Interviewer: What is the target, and where does the binder sit?

Designer: The target is YoeB, a bacterial toxin that cleaves mRNA. The modelled site spans strands and nearby loops and helices, mixing hydrophobic and charged side chains.

Interviewer: The target sequence is: MPKIAELRPDLQEYIHVHGLWKKWVKAKSLFENNPFHASLNTELLEPKHRAIYSFRLDKKYRALFVYLGEEVEVFAITKHYRKS

Our starting nanobody is: QVQLVESGGGLVQAGGSLRLSCAASGRFSYLPIMGWYRQAPGKQRELVAAIIGERSTNYGDFVKGRFTISRGNAKNTVYLQMNSLSVEDTAVYYCAADEAKPGNFVLKPGDEYDYWGQGTQVTVSS

Computed backbone of the complex, before any changes:
Amino acid sequence: MPKIAELRPDLQEYIHVHGLWKKWVKAKSLFENNPFHASLNTELLEPKHRAIYSFRLDKKYRALFVYLGEEVEVFAITKHYRKS
Amino acid sequence: QVQLVESGGGLVQAGGSLRLSCAASGRFSYLPIMGWYRQAPGKQRELVAAIIGERSTNYGDFVKGRFTISRGNAKNTVYLQMNSLSVEDTAVYYCAADEAKPGNFVLKPGDEYDYWGQGTQVTVSS
């Protein structure tokens, strides 16, 4: 099962400041148990050759990640911007 | 403002090796996405190697295991180790990077990057 590497301190601070801690803990647990859990909406993002994936923390926030073999590194947490 | 500065280019004989360096200058946070691109005369710019986060790497198909991208000990520094060079590798090599700030990262279509270096010439002679 994939394990999410410890978040960079700046991402941890962002989660704290925006009240996302409980959502992060739940999403991380779901992801590490099954990356394809329906509530995560895990997807490969465009452009596909970058191999950047996302999963949802909630309806607004996504975690962006890459695979490192059996580990996962989350490198960004961002709002979901479908409309410009 | 962030500037990416490439170094390490030059003239090398076929079969030889070069190591390119790219360092970011200016005040900024971590640059989680960095990469190398190249452009030969009359050709489109193409991906050579990219690194996302600490260890996730991607390479252009033409690399065939000859090149390795890595991060340096210095913050926001990357290297491209180029081995088994051939004349087809002659090009200007560009460093590129995205600054993925928390909460403001926007996925870009194609190979658009926040910052590009000026390029360093690599010339491989037979």

Numbering is sequential along each chain. What is our evidence?

Designer: Every structure and outcome here is computed, with nothing measured in an assay. Each design is made from, and compared with, the best design so far.

Interviewer: Give me a call on I52D+Y113F in the binder: keep, cut, or indifferent?

Designer: Cut; predicted binding is far worse. The binder's I52, in CDR2, rests against target I52, V66 and F75, while Y113 in CDR3 only grazes target R50. The variant cannot be placed reliably. A charge in that hydrophobic patch is the likely cause, though neither substitution is isolated.

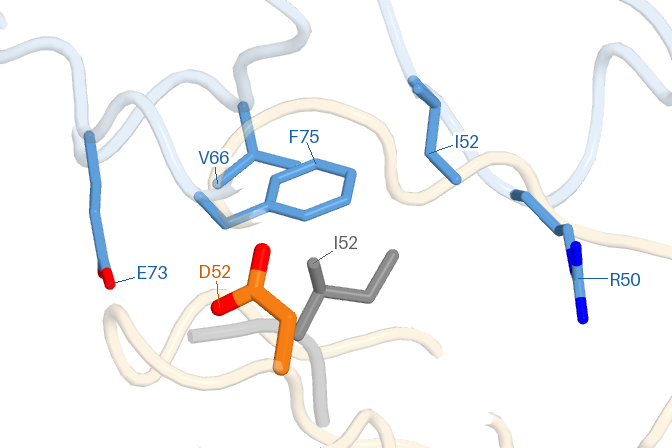
I52D on the earlier pose, with the old side chain gray, the new one orange, and target residues including I52, V66 and F75 blue. Here and below, any dashes link polar atoms that lie close in one sampled model; a bond that most other predictions lack is treated as absent in the text.

Interviewer: Is the effect of D98E+K101R+L107P on affinity positive, negative, or null?

Designer: Positive, as predicted values go, so these CDR3 substitutions carry forward. E98 keeps the salt bridge to target R50, P107 keeps the contact with target L45, and neither residue at 101 has a steady partner. The pose shifts: binder E54 gains target R8, while binder P102, G103 and F105 lose target L11, I77 and F75, respectively. No single substitution can take the credit.

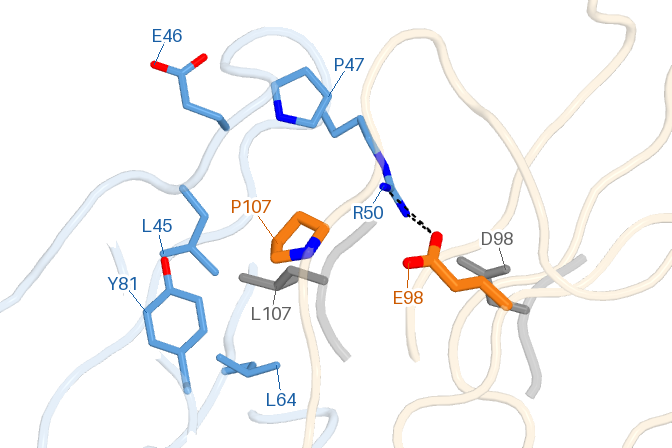
L107P and D98E near target L45, E46 and R50.

Interviewer: Would Y30F+P102A tighten or loosen the grip on the target?

Designer: Tighten it, the model predicts, and both stay. In CDR1, F30 lies against target R8 as the tyrosine did. A102 meets target R62 and H80, where proline had no lasting contact. That may explain the gain, even as binder E54 approaches the like-charged target E73.

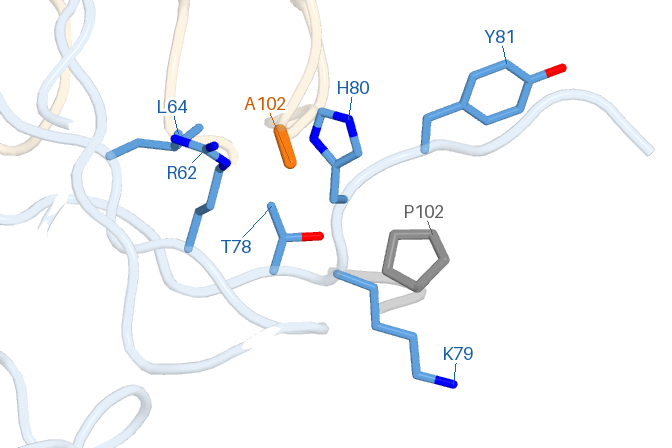
P102A near target R62 and H80, with the old binder laid onto the new pose.

Interviewer: True or false: A102Q+V106N makes this a weaker binder.

Designer: False; predicted binding barely shifts, and neither is adopted. Position 102 trades target R62 and H80 for a brush with target T78 and K79, and 106 lets go of target E46. The contacts don't explain why this costs so little.

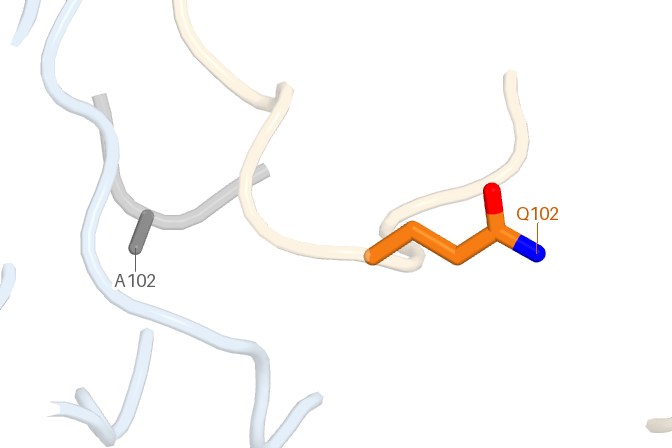
A102Q, with the old binder laid onto the new pose and no target residue close enough to draw.

Interviewer: Keep, cut, or indifferent on N104F?

Designer: Indifferent; computed binding is flat, so N104 stays. Asparagine skims target L45 and E46, and phenylalanine skims target Y81, R82 and K83. Presumably neither is buried enough to matter.

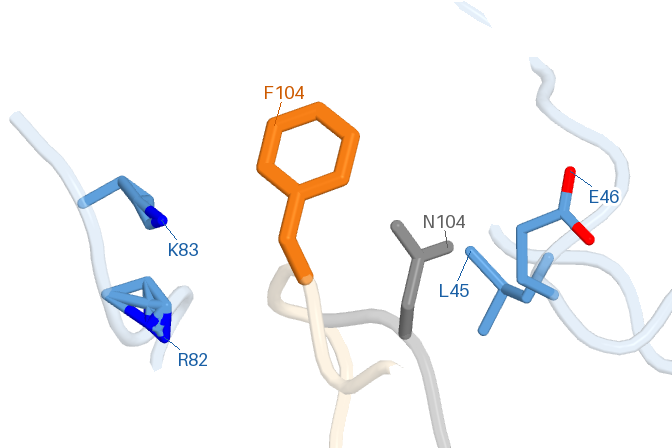
N104F with target L45, E46, R82 and K83.

Interviewer: Is E98Y positive, negative, or null for affinity?

Designer: Strongly negative in the prediction, so it is dropped. Tyrosine still leans on target R50, but a neutral ring cannot replace glutamate's salt bridge, which suggests the charge is what counts.

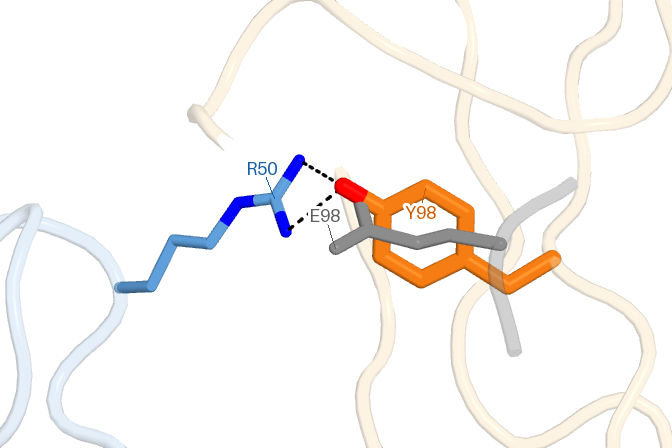
E98Y beside target R50.

Interviewer: Would P32L+N104E tighten or loosen the grip?

Designer: Loosen it, by the model, so neither stays. L32 in CDR1 adds target V66 to proline's contact with target F75, while position 104 swaps its faint contacts for another, with target A76. The binder also sits differently, so extra local packing may come at the expense of overall fit.

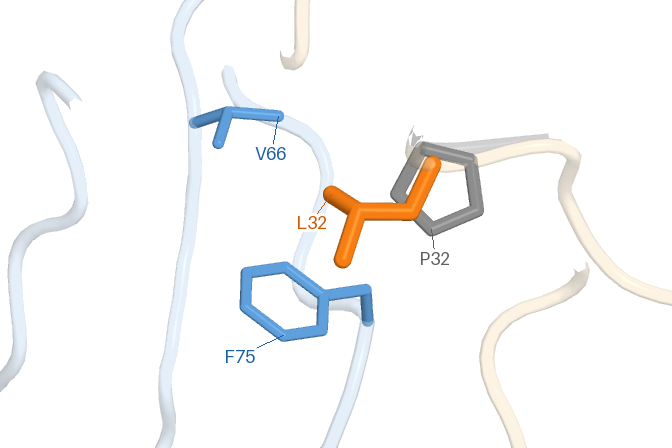
P32L near target V66 and F75, with the old binder laid onto the new pose.

Interviewer: True or false: F105K weakens binding.

Designer: False; modelled binding hardly moves, and F105 remains. In this pose the ring only grazes target E46 and R50, so there is probably little to lose. Lysine lies against target S84 instead.

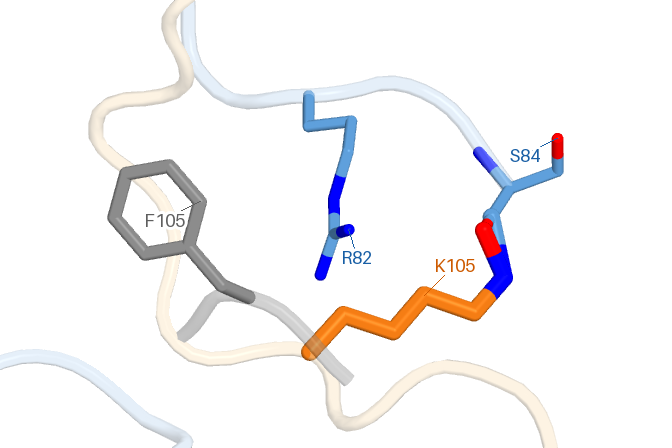
F105K near target R82 and S84, with the old binder laid onto the new pose.

Interviewer: What's your call on S56R: keep, cut, or indifferent?

Designer: Keep; predicted binding improves. The CDR2 serine touches only target V66. Arginine retains that, adds target L68, and hydrogen-bonds to the backbone of target R50 and A51. Its long stem apparently suits the hydrophobic surface while its tip reaches backbone oxygens.

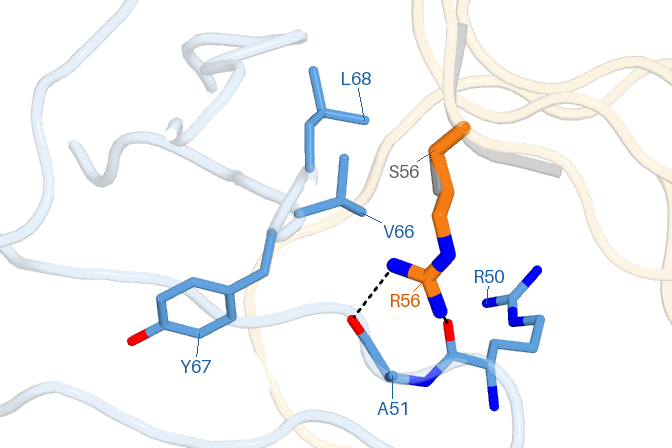
S56R with target R50, A51, V66 and L68.

Interviewer: Positive, negative, or null for A102P?

Designer: Positive for predicted affinity, making this the best design so far. The restored proline meets target K79 and Y81, where alanine met target R62. Binder A100 gains a backbone hydrogen bond to target T78, and binder F105 and P107 settle against target L64 and E46, respectively. Proline may stiffen CDR3 in a useful shape. The earlier gain with alanine may therefore have come from Y30F, or depended on that setting.

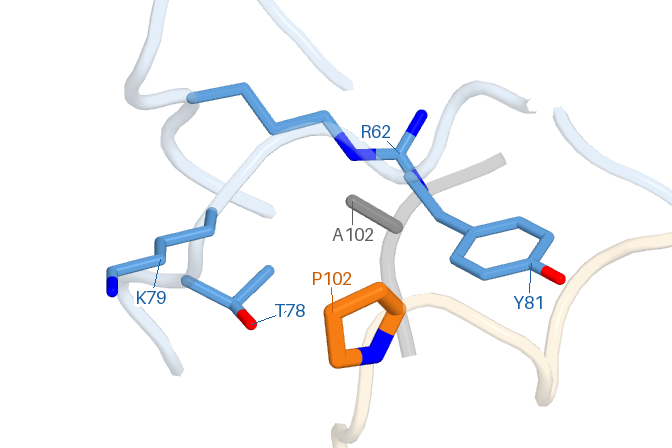
A102P near target R62, T78, K79 and Y81, with the old binder laid onto the new pose.

Interviewer: On this background, would E98Y tighten or loosen the grip?

Designer: Loosen it greatly, the model says, so E98 stays. The salt bridge to target R50 dwindles to a glancing touch, and binder A100 loses its bond to target T78. Again the acid looks important.

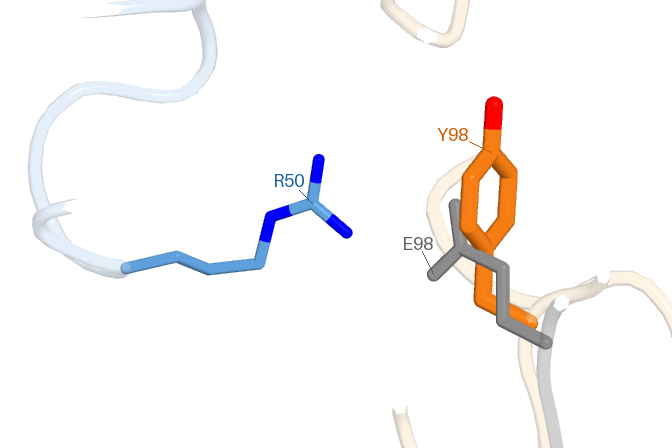
E98Y next to target R50.

Interviewer: True or false: F105L makes the binder weaker.

Designer: True, it is predicted to weaken, so F105 stays. The ring now nestles against target L45, I52 and L64, whereas leucine finds no stable partner. Binder A100 and P102 also lose target T78 and K79. Unlike when lysine replaced it, the ring seems to have a job to do.

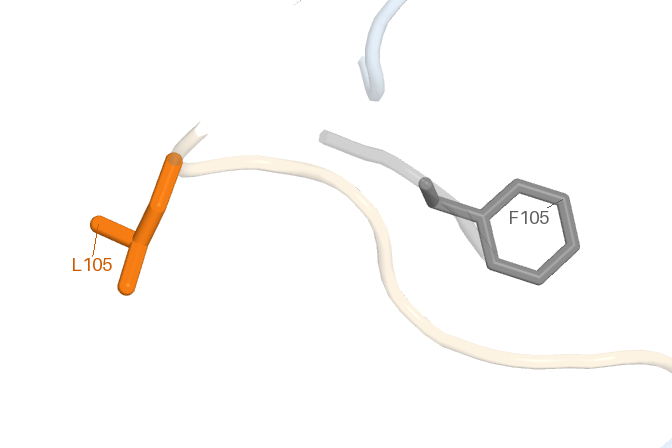
F105L, with the old binder laid onto the new pose and no target residue near enough to show.

Interviewer: Keep, cut, or indifferent on E54N+R101H+P102Y?

Designer: Cut; computed binding worsens. N54 keeps the backbone bond to target E73 and removes the like-charge pairing, but loses target R8. Position 101 goes from grazing target T78 to resting on target R82. Y102 leaves target K79 and Y81 for a broad patch including L45, L64 and R62, hydrogen-bonding to the last. Meanwhile binder F105 trades target L45 and I52 for R82, and binder A100 loses its bond. The tyrosine may be displacing useful contacts, though it isn't tested alone.

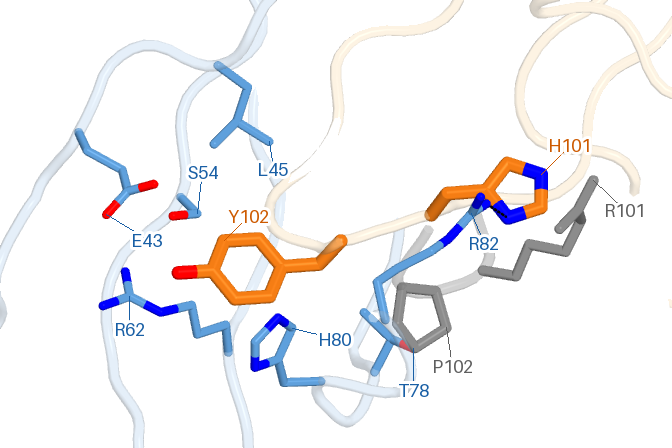
P102Y and R101H among target E43, L45, R62, H80 and R82.

Interviewer: Is the effect of P107Y positive, negative, or null?

Designer: Negative in the model, so proline stays. It sits against target E46, which tyrosine hardly reaches, and binder A100 loses its bond to target T78. Proline's constrained backbone may help shape the loop.

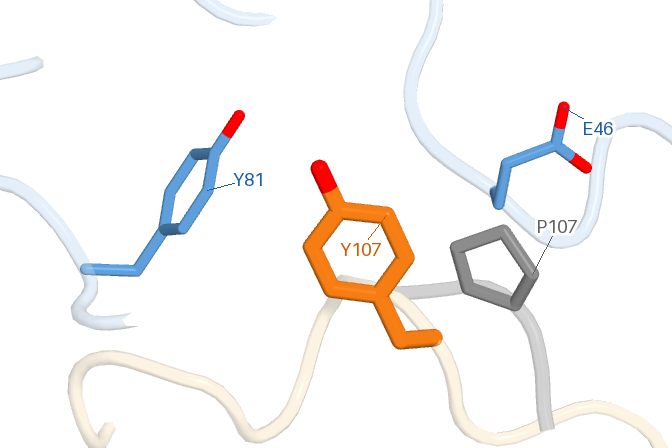
P107Y with target E46 and Y81.

Interviewer: Would R56S+P102L+P107L tighten or loosen the grip?

Designer: Loosen it sharply, by prediction, so all are discarded. S56 keeps target V66 but loses target L68 and the bond to target R50. L102 moves from target K79 and Y81 to L45, R62 and H80. Binder L107 loses target E46, and binder A100 its bond. Undoing the helpful S56R probably explains part of the drop.

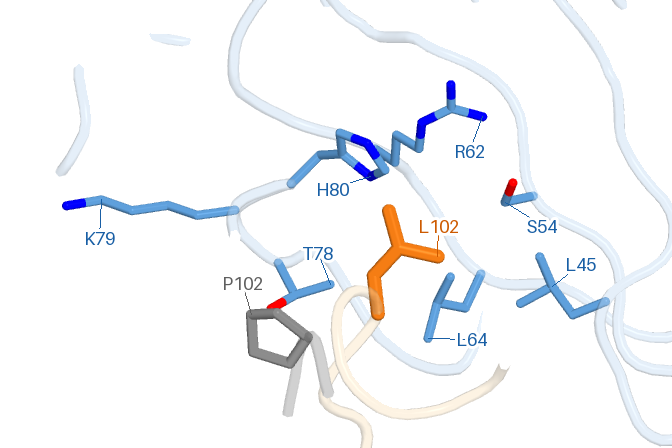
P102L near target L45, R62, K79 and H80.

Interviewer: True or false: R55N weakens binding.

Designer: True; predicted binding is far weaker, and R55 stays. This CDR2 arginine lies along target L68, forms a salt bridge with target E71 and makes a backbone hydrogen bond to target E73. With asparagine, shorter and neutral, no dependable pose emerges.

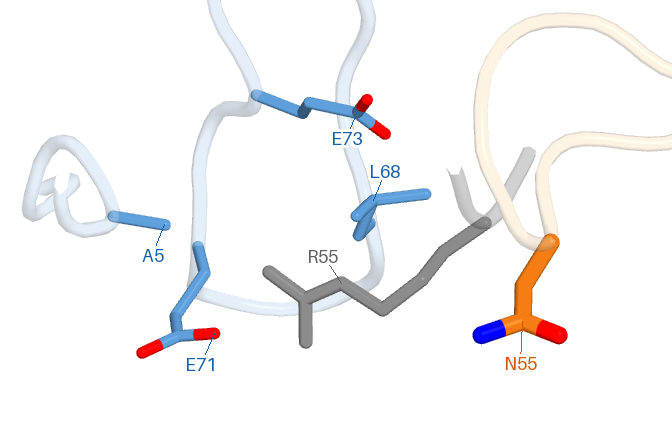
R55N with target L68, E71 and E73.

Interviewer: Your call on R55W: keep, cut, or indifferent?

Designer: Cut; expected binding is far worse, and the pose is again uncertain. Tryptophan could in principle cover target L68, but has no charge to pair with target E71. Both replacements point to a need for arginine's charge and reach.

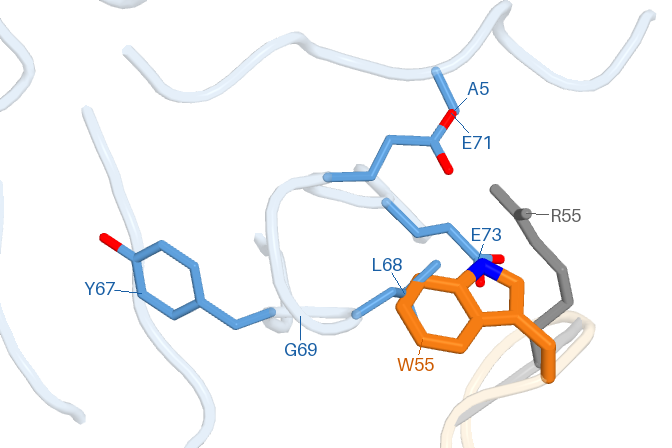
R55W on the earlier pose, near target L68, E71 and E73.

Interviewer: Is F30Y+P32W+P107R positive, negative, or null?

Designer: Negative for predicted affinity, so none is kept. Y30 still meets target R8, and W32 spreads from target F75 onto L64 and A76. R107 only skims target E46, P47 and R50. Binder G103 gains a backbone bond to target K79, but binder A100 and F105 lose target T78 and I52. Losing either proline could be responsible, since other designs replacing them also fare worse.

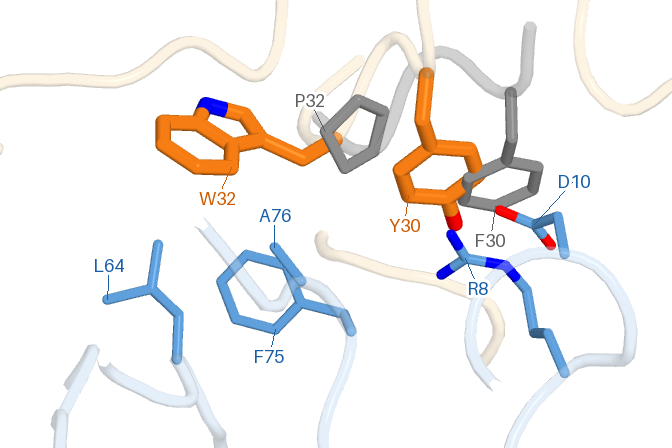
P32W and F30Y with target R8, L64, F75 and A76.

Interviewer: Which design is best overall?

Designer: The one carrying Y30F+S56R+D98E+K101R+L107P, with position 102 back at proline. It is predicted to bind far better than the start, with a confidently modelled interface.

Its sequence is: QVQLVESGGGLVQAGGSLRLSCAASGRFSFLPIMGWYRQAPGKQRELVAAIIGERRTNYGDFVKGRFTISRGNAKNTVYLQMNSLSVEDTAVYYCAAEEARPGNFVPKPGDEYDYWGQGTQVTVSS

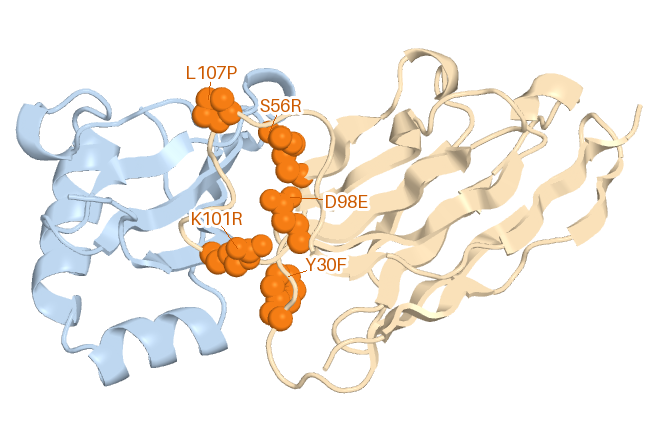
The whole final complex, with the target pale blue, the binder pale orange, and side chains that differ from the start as orange spheres.

Interviewer: What does this target want from a binder?

Designer: The predictions favor hydrophobic packing flanked by matched charges. In CDR2, that means nonpolar I52 against target I52, V66 and F75, R55 paired with target E71, and R56 reaching the backbone of target R50. In CDR1, F30 meets target R8, while P32 and I33 cover target F75.

In CDR3, they favor an acid at 98 for target R50 and an aromatic ring at 105 for target L45, I52 and L64. Prolines at 102 and 107 seem to hold the loop so that binder A100 can bond to target T78.

They disfavor removing either salt bridge, replacing those prolines with bulky residues and, probably, putting a charge at binder position 52. A larger side chain that touches more of the target is no sure gain when the rest of the interface shifts around it.